The target is a TIGR02444 family protein from Hyphomicrobiales.

Target sequence: MQESSSFWNFSLRFYAAPGVADACLDLQDRFGVDVNILLYLLWQAQRGRRLAKTEVEQLIALSQDWQLHVVRPLRDARRFLKDPGPIWSSPEVASLRQRLKQEELIAEHLQQDAMEAAFSNPGEADDRVVAAKANCEAYAGILKVNFPDQQLATLSASLSRQP

Starting nanobody (both chains numbered sequentially): QVQLVESGGGLVQPRGSLRLSCAASGFSFSSFSMSWYRQAPGKEREMVSTIEARTGKKNYSDSVKGRFTISRDNAKNTVYLHMNSLKPEDTAVYYCNAEDRFSNPWGQGTQVTVSS

This is the structural model for those sequences.
């Protein structure tokens, strides 16, 4: 039996692969991509699942308020505390930042658990490479953007290197 | 598996110098912000220095500013702490920390002891 959260374990491993974090952050910063949704789509593609547009829309809807009210405020606080100015530079403030990072990680994990629980077997069976492209294009279409070919190639190449 | 391994600690005389290294394996080093922390006996773990992944921006605690320098070599997956003008107050276990969106791993630590 594998770990109790296979999506979370995929995210830990895949995000750490060469180029993946940079590709994810680029898509987030340029297009407003939720990296958890992107990683879910790639995780399902690795499992041979091509999601329908409506399933991607459901993931967005499920995630939206959690991101807005929990994850983003924690992240914003943590980011501010990285360099908060001389008044707030004590070791105790740095310790607070570390605790906020841990809460942010918990909040990310809870989002992924909810997404993983939302469907038992989403979409249709398809080839891994075809599914990865189709899933990312469905998400990009909902966002009304096109993802750069270079970032998609990086993510696909890293997905193919997974066992 | 993601691993951080510190090295370079040891016994050194006051006003001496030491270079700590932290080698990373199992992940893309360039995407992580890297930090050094230290913990003296009976005290909280405190930040010593950070270097950001994307910007390369360096930060130092007031207690080490001007004496310590953080650097990174992404080709070698290694972060360094160059410690100069060491004081007995710098005696601690020094820990390497990496941070990205989904993980915040720590090394096991390396002891630095500054004594006459």

All structures and binding effects here are computed predictions, not measurements.

The first mutant is S33->D/D100->N. Binder S33 has no steady contact, while D100 rests on target Y15 and hydrogen-bonds to target K101 through a backbone atom. The pair is predicted to improve binding and becomes the parent sequence. N100 keeps both contacts, and D33 forms a salt bridge with target K82, a plausible but unisolated source of the gain.

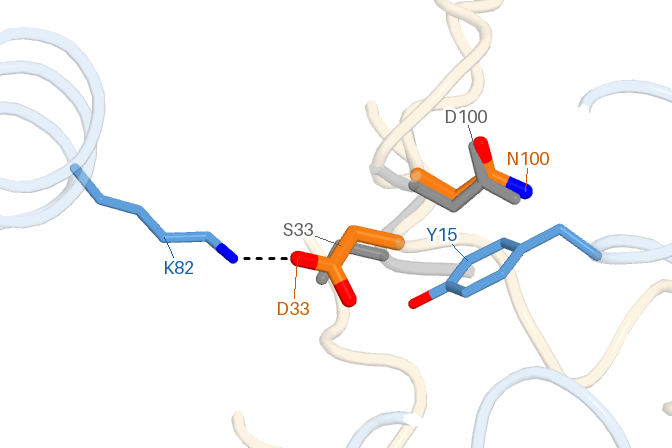
D100->N and S33->D beside target Y15 and K82, with old side chains gray, new ones orange and target residues blue. These views use one predicted model apiece and draw its polar contacts as dashes; the text goes by what most predictions agree on, which may be fewer bonds.

In K57->R/E99->G/F102->W, the original residues pair with target D83 (K57), bridge to target R78 and R97 (E99), and pack against target W8, S11, Y15 and L39 (F102). This mutant is expected to weaken the complex greatly. No reliable pose emerges; lost charge pairs or an oversized tryptophan could be responsible.

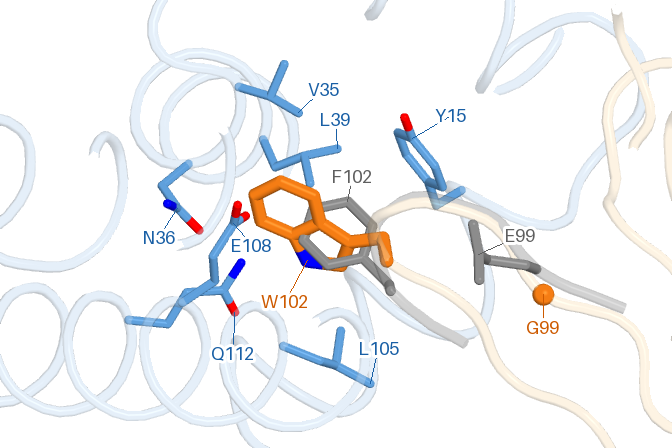
F102->W and E99->G with target Y15, L39 and neighbors.

N59->Y/F102->L/N104->Y again replaces F102, along with N59, which grazes target D83, and N104, which contacts target Q98 and K101. It may render the binder far less potent than the parent sequence. The tyrosines pack on target K82, D83 and K101, but L102 loses target S11 and L39, suggesting a less well filled hydrophobic site.

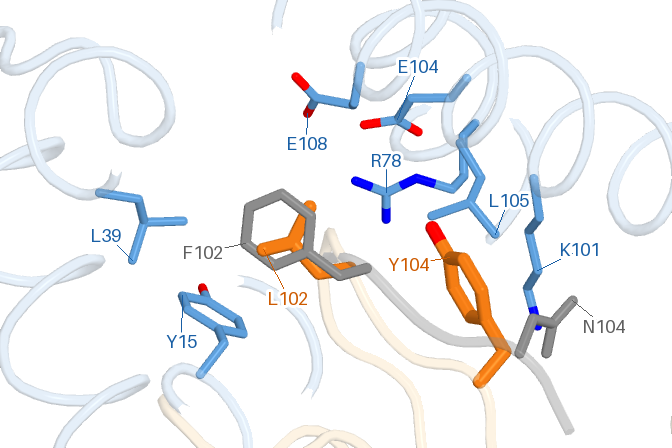
F102->L and N104->Y with target Y15, L39 and K101.

R101->T/F102->V/S103->Q alters three consecutive CDR3 residues. Binder R101 packs on target Y15 and V35 and bonds to Q28 and E108; S103 brushes target L12 and L105. With these replacements, modelled binding is much weaker, and no dependable pose is found. Shortening two extensively engaged side chains probably removes the anchor.

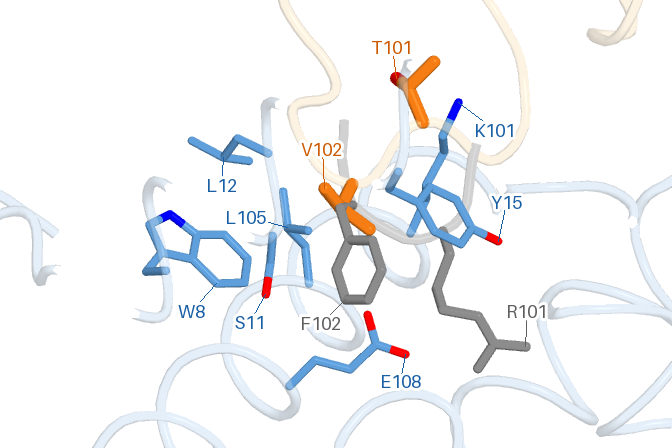
F102->V and R101->T with target W8, Y15 and E108.

F27->W/T55->D changes a CDR1 ring that skims target A16 and a CDR2 residue without steady contacts. The binder is predicted to bind better, and both replacements enter the parent sequence. W27 spreads over target L12, R13 and A16, while D55 finds no steady partner, so broader packing is the likelier explanation.

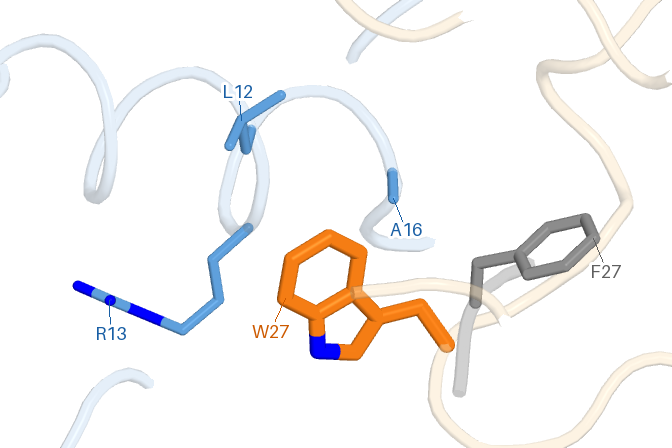
F27->W with target L12, R13 and A16.

In S31->T/N59->D/N104->H, binder S31 lightly touches target Y15, A16 and A21, N59 grazes target D83, and N104 lies against target K101. The complex is expected to weaken sharply. T31 packs on target A21, D59 skims K82, and H104 moves to Q102 and L105. Binder N100 loses its backbone hydrogen bond, though the contacts identify no single cause.

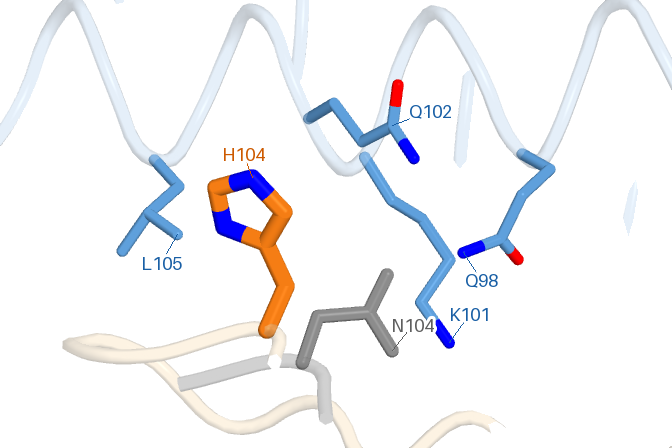
N104->H with target Q98, K101, Q102 and L105.

E52->L/N100->Y replaces a salt-bridge partner of target K82 and the residue resting on target Y15. Predicted potency falls far below that of the parent sequence. Y100 preserves the asparagine's contacts, whereas L52 can only pack against the lysine, pointing to the lost charge pair as a likely cost.

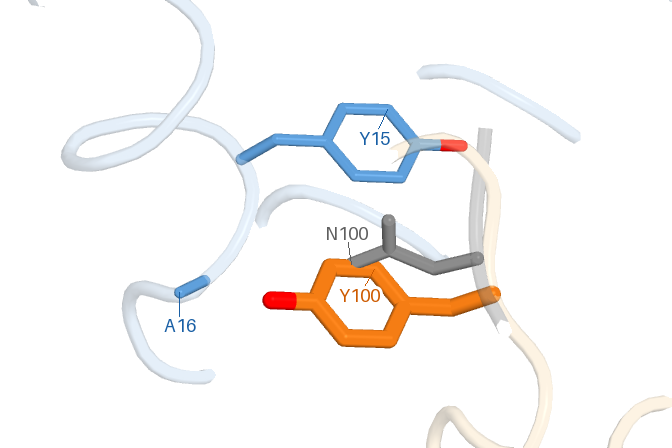
N100->Y with target Y15 and A16.

W27->F/N100->I changes the ring covering target L12, R13 and A16 and the same asparagine. With both in place, computed binding is much weaker. F27 retains only target A16, I100 scarcely reaches target Y15 and lacks the hydrogen bond, and binder R54 loses its salt bridge to target D29. The branched isoleucine may fit this loop poorly.

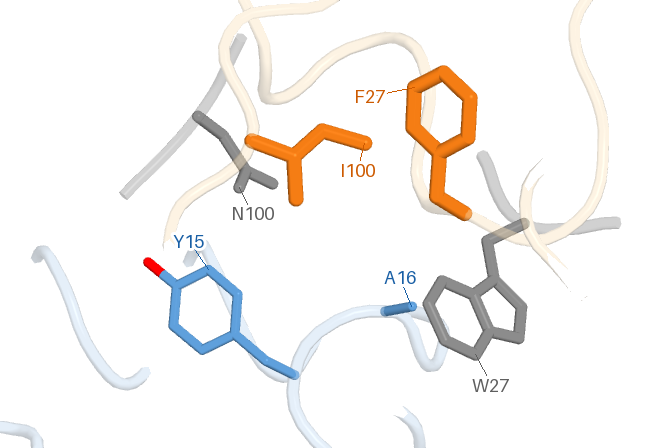
W27->F and N100->I near target Y15 and A16, with the old binder laid onto the new pose.

E52->V/R54->G replaces two charged CDR2 residues: E52 pairs with target K82, and R54 contacts target L25 and D29. The binder is predicted to bind worse. V52 only brushes the lysine and G54 has no steady contact, so the loss of two salt bridges probably contributes.

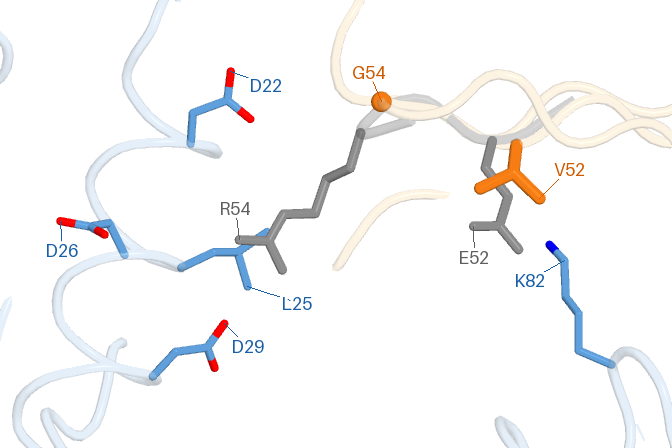
R54->G and E52->V with target L25, D29 and K82.

In W27->F/S28->G/E99->I, binder W27 covers target L12, R13 and A16, S28 touches target P18, and E99 bridges to target R78 and R97. The complex is expected to strengthen, and this mutant becomes the parent sequence. The pose shifts: I99 packs on target K101, Q102 and L105, and G28 makes a backbone-to-backbone hydrogen bond with target A16, which F27 now only skims. Binder D33 switches from target K82 to K101, and binder S35 and T50 engage target Q98. The new seating apparently outweighs the lost arginine bridges and N100 hydrogen bond.

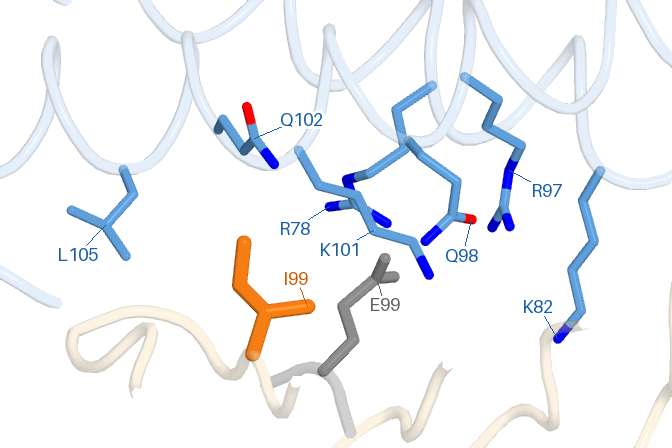
E99->I with target R78, R97, K101, Q102 and L105.

G28->A/I99->E replaces the residues bonded to target A16 and packed against target K101, Q102 and L105. It may leave the binder less potent than the parent sequence. A28 touches target P18, E99 regains its arginine partners, and the earlier contact pattern returns. This supports positions 28 and 99 as the source of the shift, without separating them.

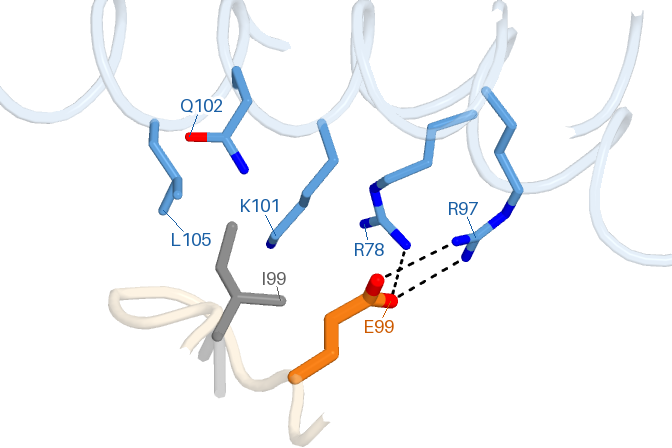
I99->E with target R78, R97, K101, Q102 and L105.

D33->I/S103->E changes the partner of target K101 and a serine brushing target L12 and L105. Modelled binding is far weaker with these replacements. The binder adopts a different pose, with I33 on target W8, N9 and L12 and E103 unengaged. Removing the salt bridge, or placing charge beside leucines, could disfavor the previous arrangement.

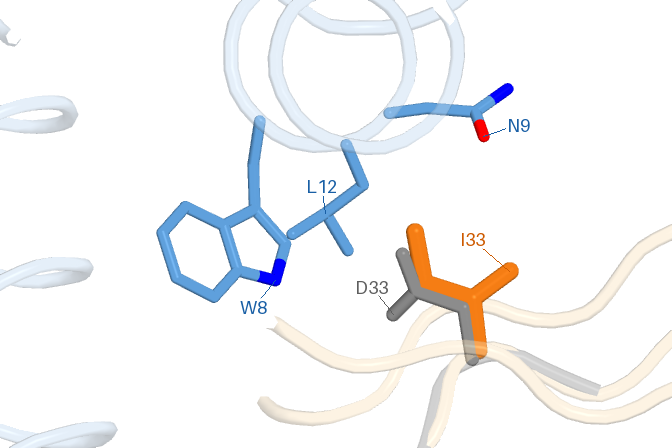
D33->I with target W8, N9 and L12, with the old binder laid onto the new pose.

In G28->D/E52->I, binder G28 bonds to target A16, and E52 now bridges to target K82, R97 and K101. The binder is predicted to bind much worse. In another pose, D28 grazes target Q98 and Q102, and I52 grazes target W8 and H109. Every hydrophobic replacement of E52 accompanies a predicted loss, suggesting that its charge matters, although none is tested alone.

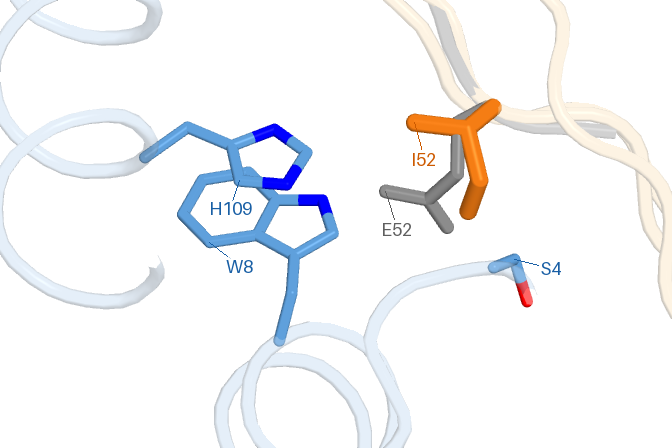
E52->I with target S4, W8 and H109, with the old binder laid onto the new pose.

S31->I/I99->Y enlarges a serine skimming target A21 and the isoleucine on target K101, Q102 and L105. The complex is expected to remain about as strong, and the parent sequence is retained. I31 packs on target Y15 and A21, and Y99 keeps target K101 and L105. Added packing may offset the loss of binder G28's hydrogen bond.

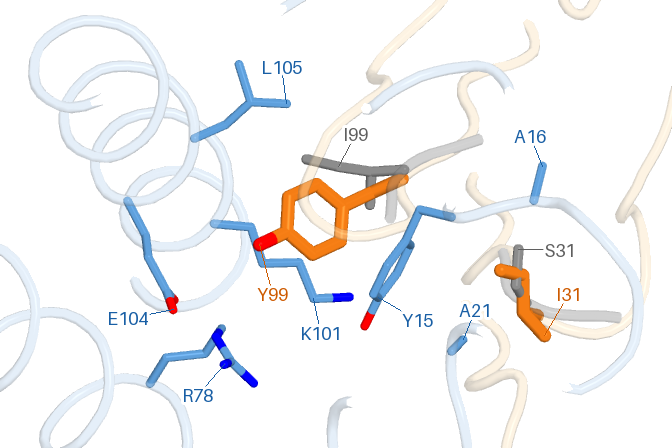
I99->Y and S31->I with target Y15, A21, K101 and L105.

K57->R/I99->Y combines that tyrosine with replacement of K57, which packs on target K82 and pairs with D83. It may make the binder much less potent. R57 loses the salt bridge and sits near the like-charged K82, while Y99 contacts target R78 and K101. Because Y99 is tolerated alongside I31, the arginine is the likelier liability.

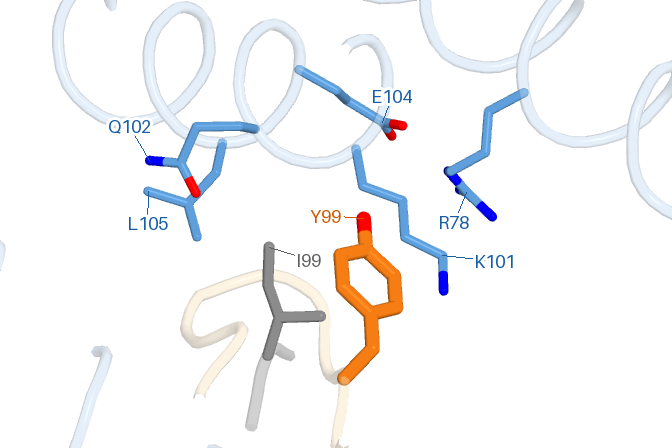
I99->Y with target R78, K101, Q102 and L105.

In T50->P/F102->L, binder T50 rests on target Q98, and F102 contacts target W8, S11, L12, Y15 and L39. With these replacements, predicted binding is weaker. P50 hardly reaches Q98, and L102 again misses L39, consistent with leucine being too short for this site.

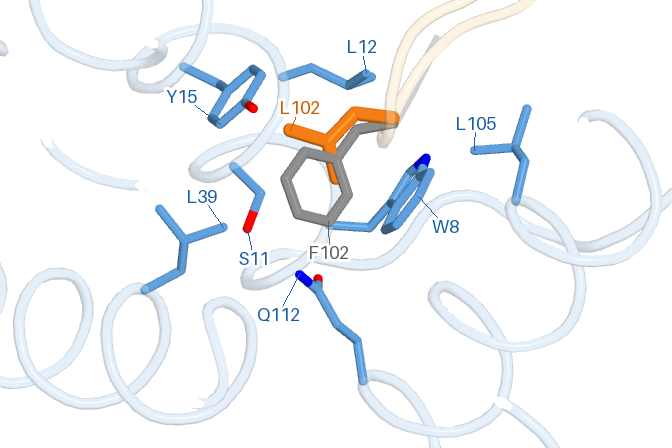
F102->L with target W8, S11, L12, Y15 and L39.

D33->S/D55->T/N100->I replaces aspartates paired with target K101 and K82, respectively, and the asparagine on target Y15. The binder is predicted to bind far worse. No credible pose results, plausibly because two salt bridges disappear, though I100 may also contribute.

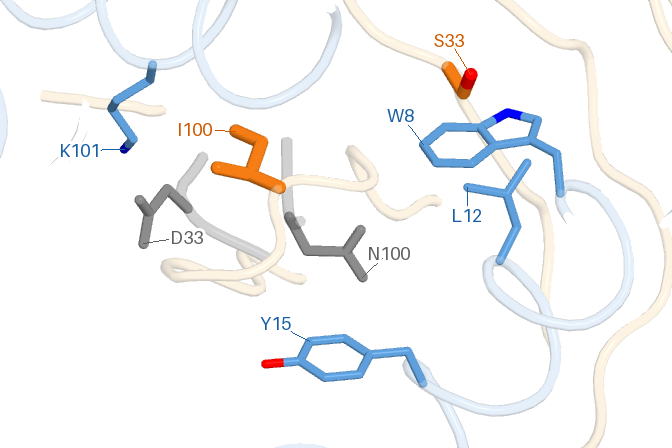
N100->I and D33->S with target W8, L12, Y15 and K101.

T50->F/F102->P revisits the residues lying against target Q98 and the hydrophobic site around target W8 and Y15. The complex is expected to weaken greatly. No pose can be assigned with confidence; proline probably cannot fill the site and may distort CDR3, while F50 may crowd Q98.

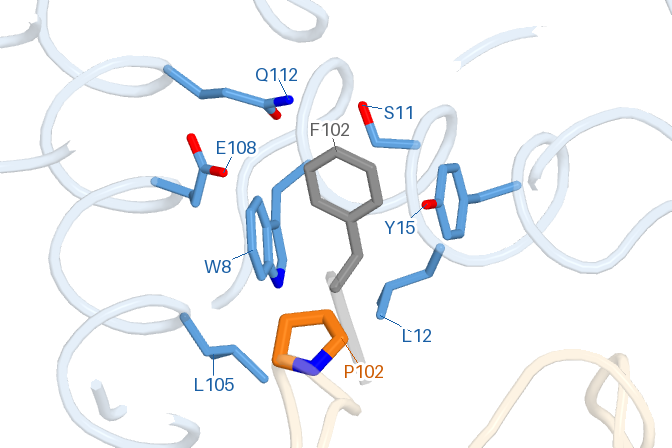
F102->P with target W8, L12 and Y15, with the variant laid onto the earlier design's pose.

The best design carries S28->G/S33->D/T55->D/E99->I/D100->N. It has a confidently modelled interface and is predicted to bind far better than the starting nanobody.

Final sequence: QVQLVESGGGLVQPRGSLRLSCAASGFGFSSFDMSWYRQAPGKEREMVSTIEARDGKKNYSDSVKGRFTISRDNAKNTVYLHMNSLKPEDTAVYYCNAINRFSNPWGQGTQVTVSS

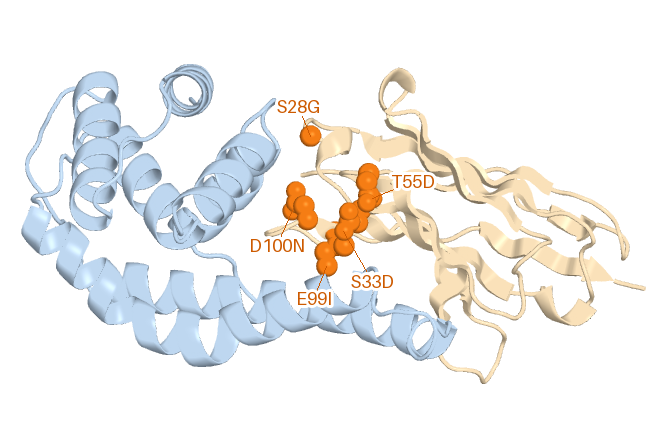
The final complex, with the target pale blue, the binder pale orange and side chains differing from the start as orange spheres.

The predictions favor a CDR3 anchor, with binder F102 against target W8, L12, Y15 and L39, and binder R101 reaching target Q28 and E108. They favor acidic residues at binder positions 33, 52 and 55 facing target K82, R97 and K101, and lysine at 57 opposite target D83. Glycine at binder position 28 and a hydrophobic residue at 99 together support the preferred pose, with small polar residues at 35 and 50 against target Q98 and asparagine at 100 on target Y15. Replacing F102, removing the acidic groups, or introducing arginine at 57 or bulky hydrophobic residues at 100 appears best avoided, although each was tested only alongside other replacements.